# Nanobody design against UPF0235 protein A2Z25_00220

The target is UPF0235 protein A2Z25_00220 from Planctomycetota, possibly a single domain of it.

Target sequence: MTNLSIREDDDGVVFRAKIVPGSSGSTRICGLLDGMLKVKVSAPPERGKANQCLVKFLANELGVKKNAVSILSGKTSPVKQVQVLGMSARTLLRKLDLTEQDADE

Starting nanobody, numbered sequentially along the chain: QVQLVESGGGSAQPGGSLRLSCAVSGSTSDLFAYGWFRQAPGKQRELVARIYSPNGVINYADSVKGRFTISRDNGWNTVYLQSNSLKPEDSAVYYCNVRKAVPGTPGIIDYWGQGTQVTVSS

Predicted complex (target, then binder):
Amino acid sequence: MTNLSIREDDDGVVFRAKIVPGSSGSTRICGLLDGMLKVKVSAPPERGKANQCLVKFLANELGVKKNAVSILSGKTSPVKQVQVLGMSARTLLRKLDLTEQDADE
Amino acid sequence: QVQLVESGGGSAQPGGSLRLSCAVSGSTSDLFAYGWFRQAPGKQRELVARIYSPNGVINYADSVKGRFTISRDNGWNTVYLQSNSLKPEDSAVYYCNVRKAVPGTPGIIDYWGQGTQVTVSS
């Protein structure tokens, strides 16, 4: 029951995503790992394609425009630092169904 | 470390223009946001304009929309603020700011220049 580590500032939120490569199914959230959002990405093996898929997936899940979602670092790493503009940490957690009230206090 | 050096400040008449420049050097990998802030005497520092390098998104303060334009060179070594239709209310110290991603954390680092004075005659 690990919480997602989120930085919130005047621009929005920043968090980390851990990418699980090569799934045969659809792209989906697979839970949390070490304060990171674990995402199974259904995309060609080149990391550029996985990055595009991740950005599109998160934009759709969060109900924001694609250009509101950016990978700030880790473009060639399975661990990506992701920014979402114009969003609060509370709204992020709610839209990803990761509220603190779902875990034991 | 990141070094930021502003230039191009000075005096202008109302309706005039100034072009501010910020030279960006040092450890510039993972910089993802470049911008201008300003602070007038007795007021809080406020955002003027910011551009995000990953996607090119630009945010302007409402007070400068349509009058100021943020831009940069191809290498992100210099960031500019073209300040047109200047008003006495634009008088302030203008600061260059960049934001750096801290790999492996959700953390960021802000870097600030020393500032350049803009004075618009009343």

All structures and binding effects here come from computation, not from experiment.

## CDR2 and CDR3 against the target's strands and loops

The first design swaps P54F in the binder's CDR2, which is expected to reduce affinity. The proline rests against S70 on a target strand, whereas the phenylalanine version has no reliably placed complex. A large aromatic ring may be too bulky here.

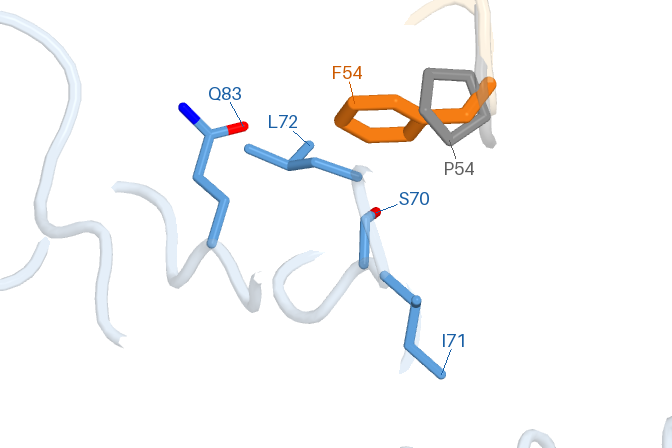
Binder swap P54F near target S70, I71, L72 and Q83, with the old side chain gray, the new one orange and target residues blue. The close-ups each come from a single predicted structure, whose polar contacts are dashed; the discussion ignores those that don't recur across predictions.

Y52V, also in CDR2, is predicted to be strongly deleterious. The tyrosine hydrogen-bonds to target D11 and lies against D11, Q83 and L85. With valine the binding mode becomes uncertain, plausibly because a short, nonpolar side chain has neither the reach nor the donor group to engage D11.

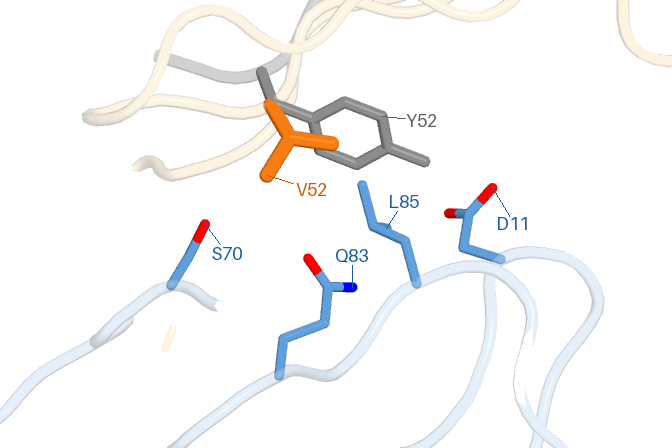
Y52V with target D11, S70, Q83 and L85.

In CDR3, R99W is expected to lower affinity. The arginine forms salt bridges with D9 and D11 in an acidic target loop. Tryptophan has no positive charge to offer these carboxylates, which may be why the design finds no dependable position on the target.

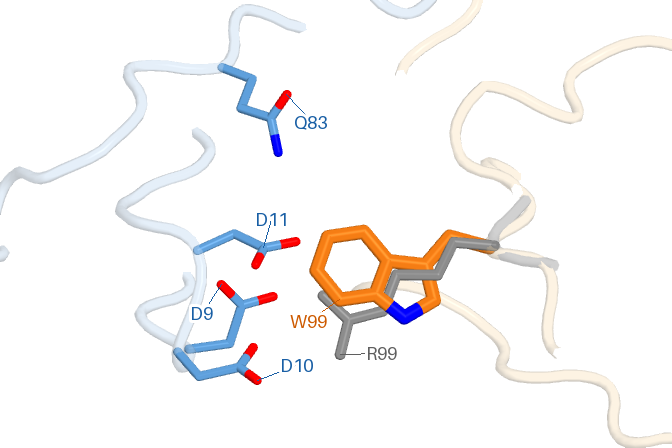
R99W laid onto the parent's pose, beside target D9, D10, D11 and Q83.

The CDR3 swap I108F is predicted to be deleterious. Isoleucine leans on target R7, while the phenylalanine design cannot be placed with confidence. Both side chains are hydrophobic, so the problem is more likely size or shape.

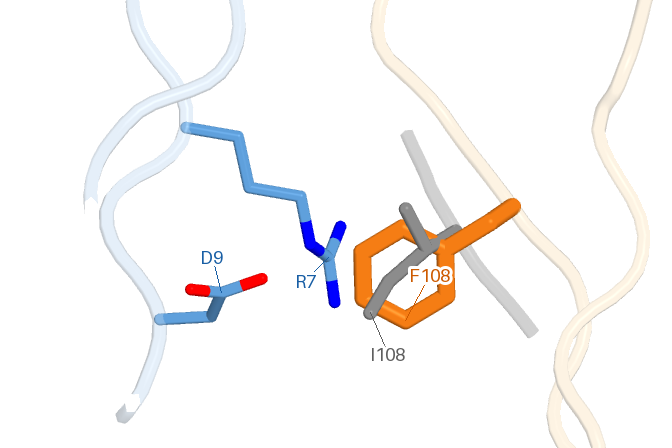
I108F next to target R7 and D9.

For A101D in CDR3, a large drop in affinity is expected. The alanine methyl group sits against target L72, and no trustworthy complex emerges once it is replaced. Pressing a carboxylate against leucine would probably strip away its water without supplying a polar partner. The starting nanobody remains the parent sequence.

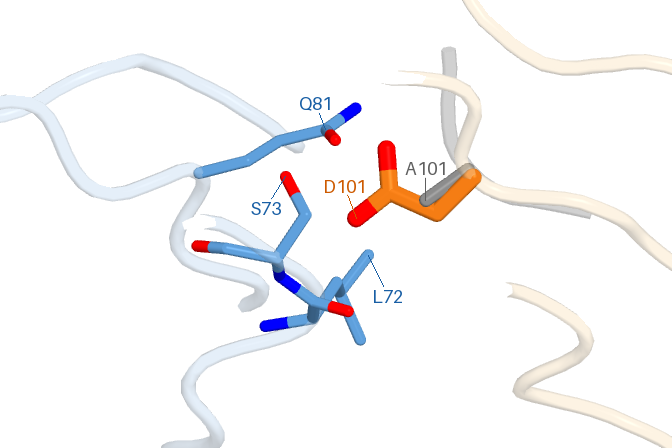
A101D overlaid on the parent's pose, with target L72, S73 and Q81.

## CDR3 around target Q81

G107D is predicted to be strongly beneficial, and becomes the parent sequence. Aspartate keeps the backbone hydrogen bond that glycine makes to target Q81. Elsewhere, binder P103 now touches target S73, and binder R99 comes close to the like-charged target R7. These contacts do not readily explain so large a gain. Aspartate may restrain a flexible loop or offset nearby positive charge, though it forms no salt bridge with the target.

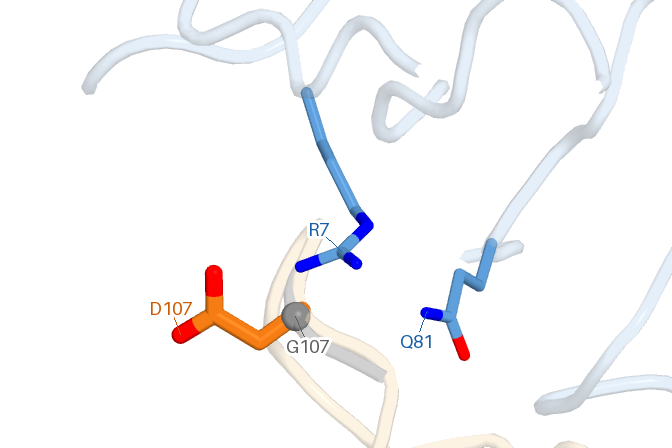
G107D with target R7 and Q81.

On this new parent, V102G is expected to reduce affinity. Valine only grazes target Q81, while glycine makes a backbone hydrogen bond to it, and binder T105 and P106 gain packing on target R16 and R7, respectively. However, binder G104 loses its backbone hydrogen bond to R16, P103 leaves target S73, and R50 stops packing against target D11. The valine may matter mainly for holding CDR3 in shape.

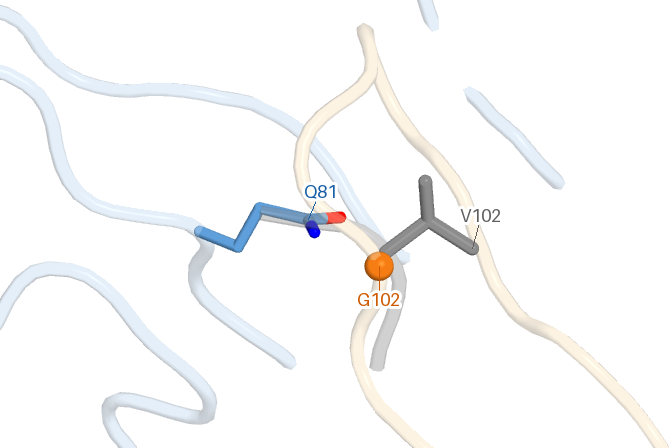
V102G beside target Q81.

## CDR1 and CDR2 along the strands

P54N is predicted to be neutral, so the parent sequence stands. In this setting, proline and asparagine both just brush target S70. In CDR3, binder I108 gains contact with target V14 as P106 loses target S5. Alongside the phenylalanine result, this suggests that modest size matters more at position 54 than proline itself.

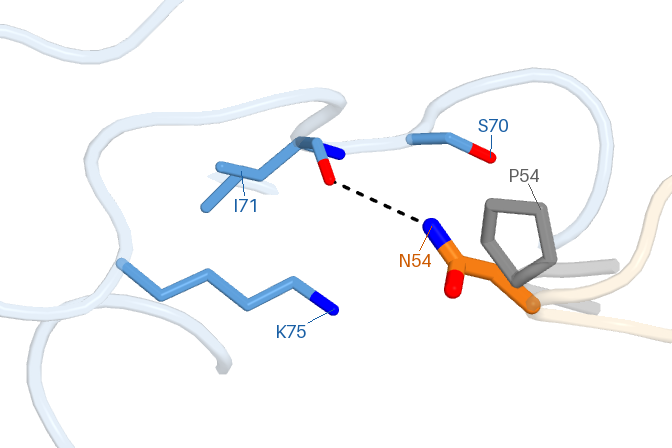
P54N near target S70, I71 and K75.

Little change in affinity is expected from D30I in CDR1, and the swap is not kept. The aspartate skims target L72 and S73, and isoleucine makes no lasting contact. Added hydrophobic surface seems to offer little where it does not reach the target.

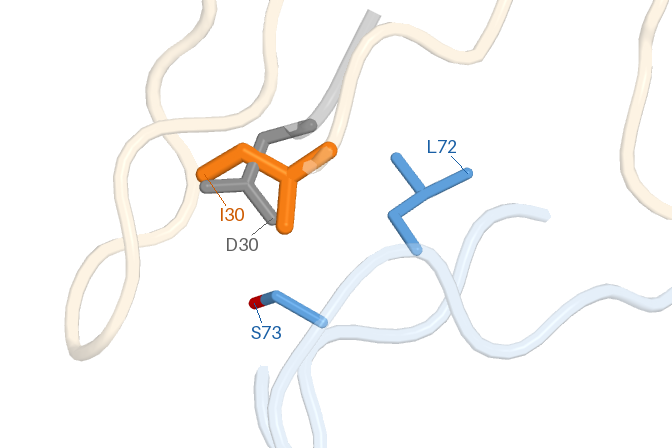
D30I with target L72 and S73.

The CDR2 swap Y52H is expected to enhance affinity and joins G107D in the parent sequence. Like tyrosine, histidine hydrogen-bonds to target D11 and packs against D11 and L85. Binder N55 gains a hydrogen bond to the backbone of target V69, although binder P106 loses contact with target S5. The smaller ring may let CDR2 settle closer to the strand while keeping the polar interaction that valine cannot provide.

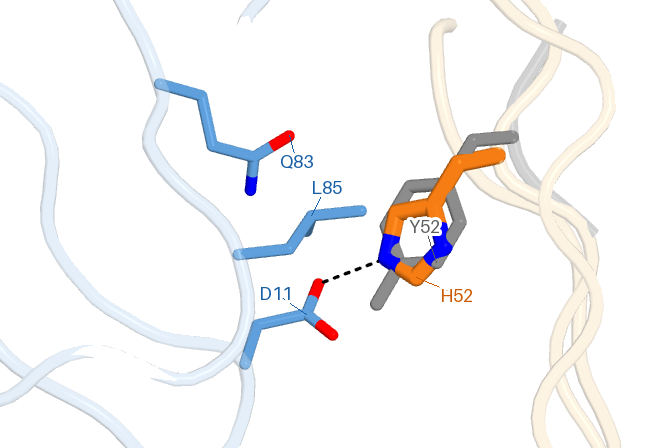
Y52H among target D11, Q83 and L85.

## The surfaces around target R7 and L72

I108Q is predicted to weaken binding sharply. Isoleucine's contact with target R7 gives way to a complex whose arrangement is uncertain. Taken with I108F, this suggests a need for a compact aliphatic side chain, perhaps to lie along the hydrocarbon part of the arginine.

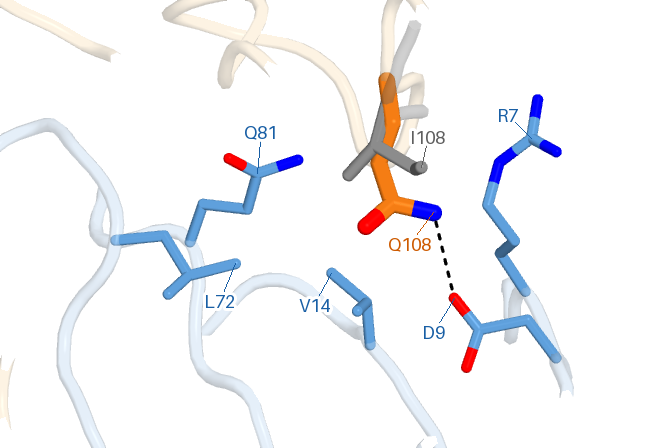
I108Q with target R7, D9, V14, L72 and Q81.

In CDR1, F32S is predicted to be deleterious. Serine still touches target L72, as phenylalanine does, but has much less nonpolar surface to cover it. Binder R99 gains a salt bridge to target D10, and binder I108 adds packing on L72 and a backbone hydrogen bond to target R7. These gains apparently do not make up for losing the ring and the bond from binder N55 to the target V69 backbone.

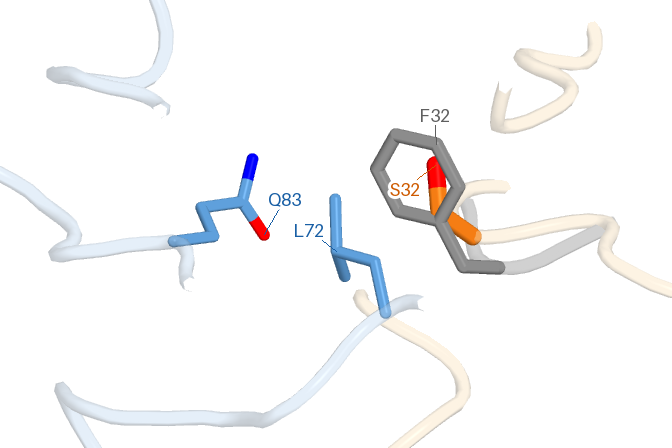
F32S beside target L72 and Q83.

Higher affinity is expected from P106I in CDR3, which is carried into the parent sequence. The proline packs against target R16, whereas isoleucine spreads across target S5, I6, R7, V14 and F15. A branched hydrophobic side chain appears to fit this partly nonpolar patch where loop and strand lie together. Removing the proline may also free the backbone to bring it into place.

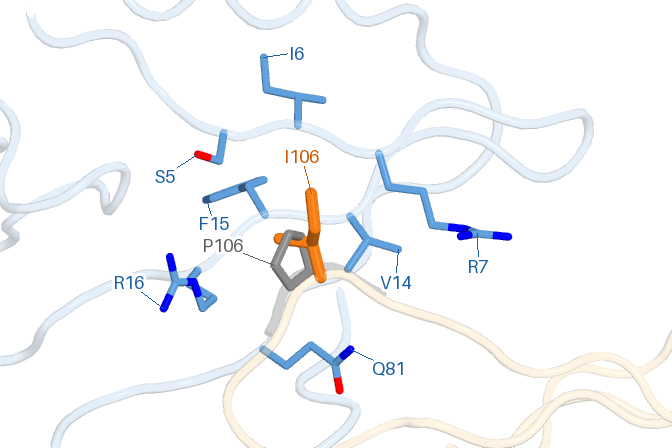
P106I with target S5, I6, R7, V14, F15, R16 and Q81.

F32W is expected to reduce affinity substantially. Tryptophan keeps the contact with target L72 and extends to Q83. Binder R99 also gains a salt bridge with target D10 and moves away from target R7. These changes look favorable and do not account for the result, though the larger ring could be crowding the site.

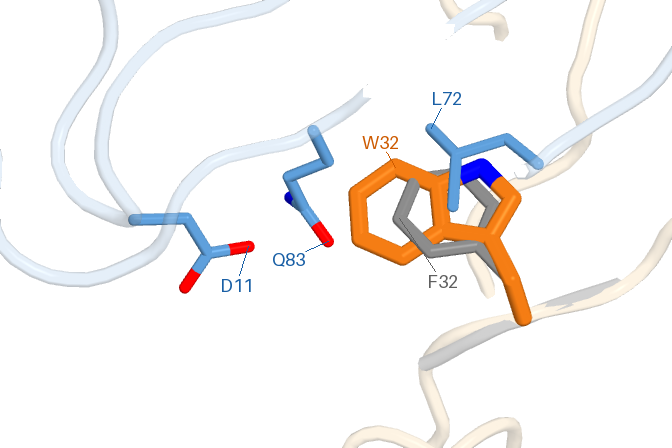
F32W near target D11, L72 and Q83.

## Polar and nonpolar contacts of CDR3 and CDR1

P103H in CDR3 is predicted to be neutral and is not adopted. Proline simply rests on target S73. Histidine keeps that contact and adds hydrogen bonds to S73 and the backbone of target G74. The new bonds may only repay the cost of displacing water and giving up proline's rigidity.

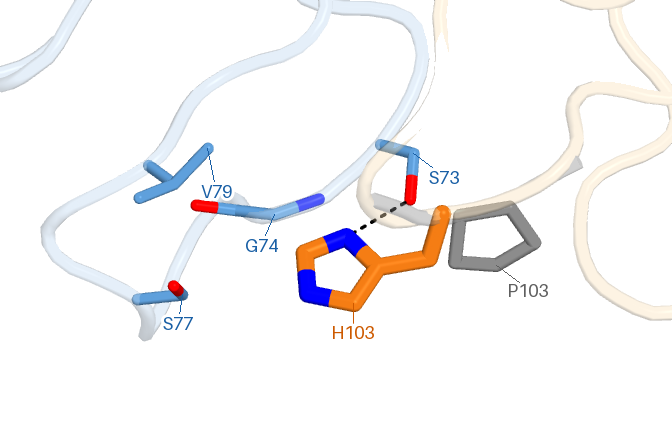
P103H with target S73, G74, S77 and V79.

With R99H, affinity is expected to fall. Arginine bridges to target D9 and D11 despite lying near target R7, while the shorter, mostly uncharged histidine scarcely reaches D11. Binder R50 also loses its salt bridge to target D10, H52 its hydrogen bond to D11, and I108 its contact with target V14. As with tryptophan, removing the long, positive side chain seems to loosen the hold on the acidic loop.

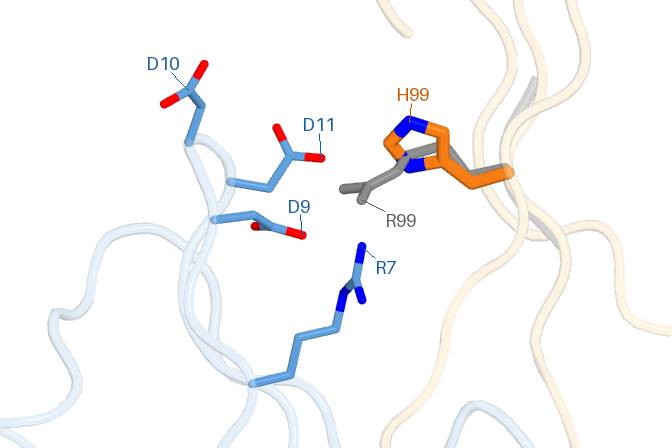
R99H beside target R7, D9, D10 and D11.

The swap I106Y is predicted to be deleterious. Tyrosine touches the same target residues as isoleucine, namely S5, I6, R7, V14 and F15, but binder I108 loses its packing on V14. The larger, flat ring may fit less snugly and nudge its neighbor aside.

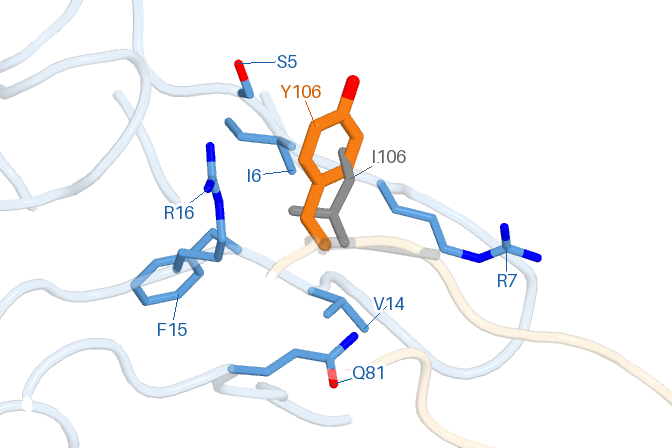
I106Y among target S5, I6, R7, V14, F15, R16 and Q81.

F32M is expected to reduce affinity, leaving the parent sequence unchanged. Methionine preserves the packing on target L72, while binder R99 gains a salt bridge to target D10 and V102 a backbone hydrogen bond to target Q81. The contacts alone do not explain the decline. Since smaller, larger and more flexible replacements all fare worse, phenylalanine's particular size and rigidity may suit this position.

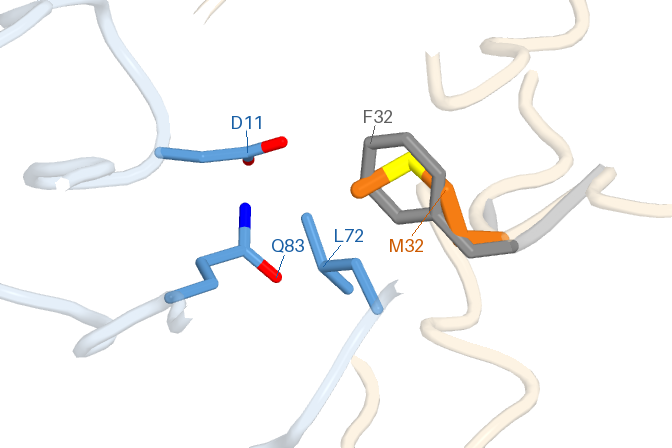
F32M with target D11, L72 and Q83.

## What the target wants from a binder

The best design combines Y52H, P106I and G107D. Its interface is confidently modelled, and its predicted affinity is much higher than that of the starting nanobody.

Final sequence: QVQLVESGGGSAQPGGSLRLSCAVSGSTSDLFAYGWFRQAPGKQRELVARIHSPNGVINYADSVKGRFTISRDNGWNTVYLQSNSLKPEDSAVYYCNVRKAVPGTIDIIDYWGQGTQVTVSS

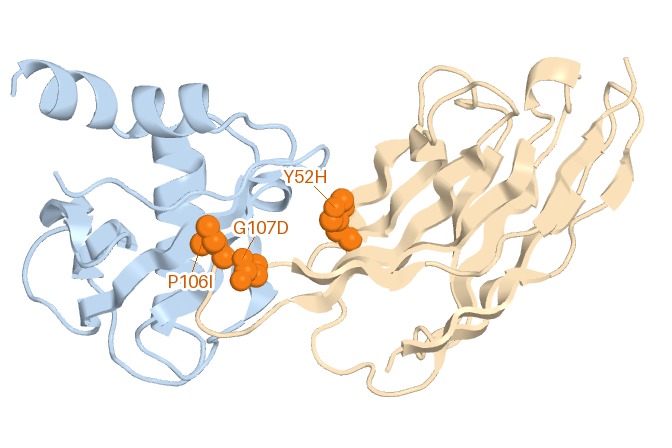
The whole final complex, with the target pale blue, the binder pale orange and the side chains that differ from the start as orange spheres.

At the target's acidic D9–D11 loop, the predictions favor a long, positive side chain at binder position 99 and a hydrogen-bonding ring at 52, with histidine ahead of tyrosine. Binder R50 adds salt bridges here, although it is never varied. Around target R7 and V14, they favor isoleucine at binder positions 106 and 108. At target L72, they favor phenylalanine at binder position 32 and the small, nonpolar alanine at 101.

Within CDR3, the predictions strongly favor aspartate over glycine at 107 and prefer valine to glycine at 102, possibly through loop shape. This loop's backbone hydrogen-bonds to target R16 and Q81, while binder N55 in CDR2 bonds to the backbone of target N67 and V69. Binder positions 30, 54 and 103 tolerate isoleucine, asparagine and histidine, respectively, without predicted gain.

The predictions argue against bulky aromatics at binder positions 54, 106 and 108, tryptophan, serine or methionine at 32, and removing the charge at 99. Valine at 52, aspartate at 101 and glutamine at 108 are especially costly. Extra contacts alone are a poor guide, since several designs gain them with no improvement in predicted affinity.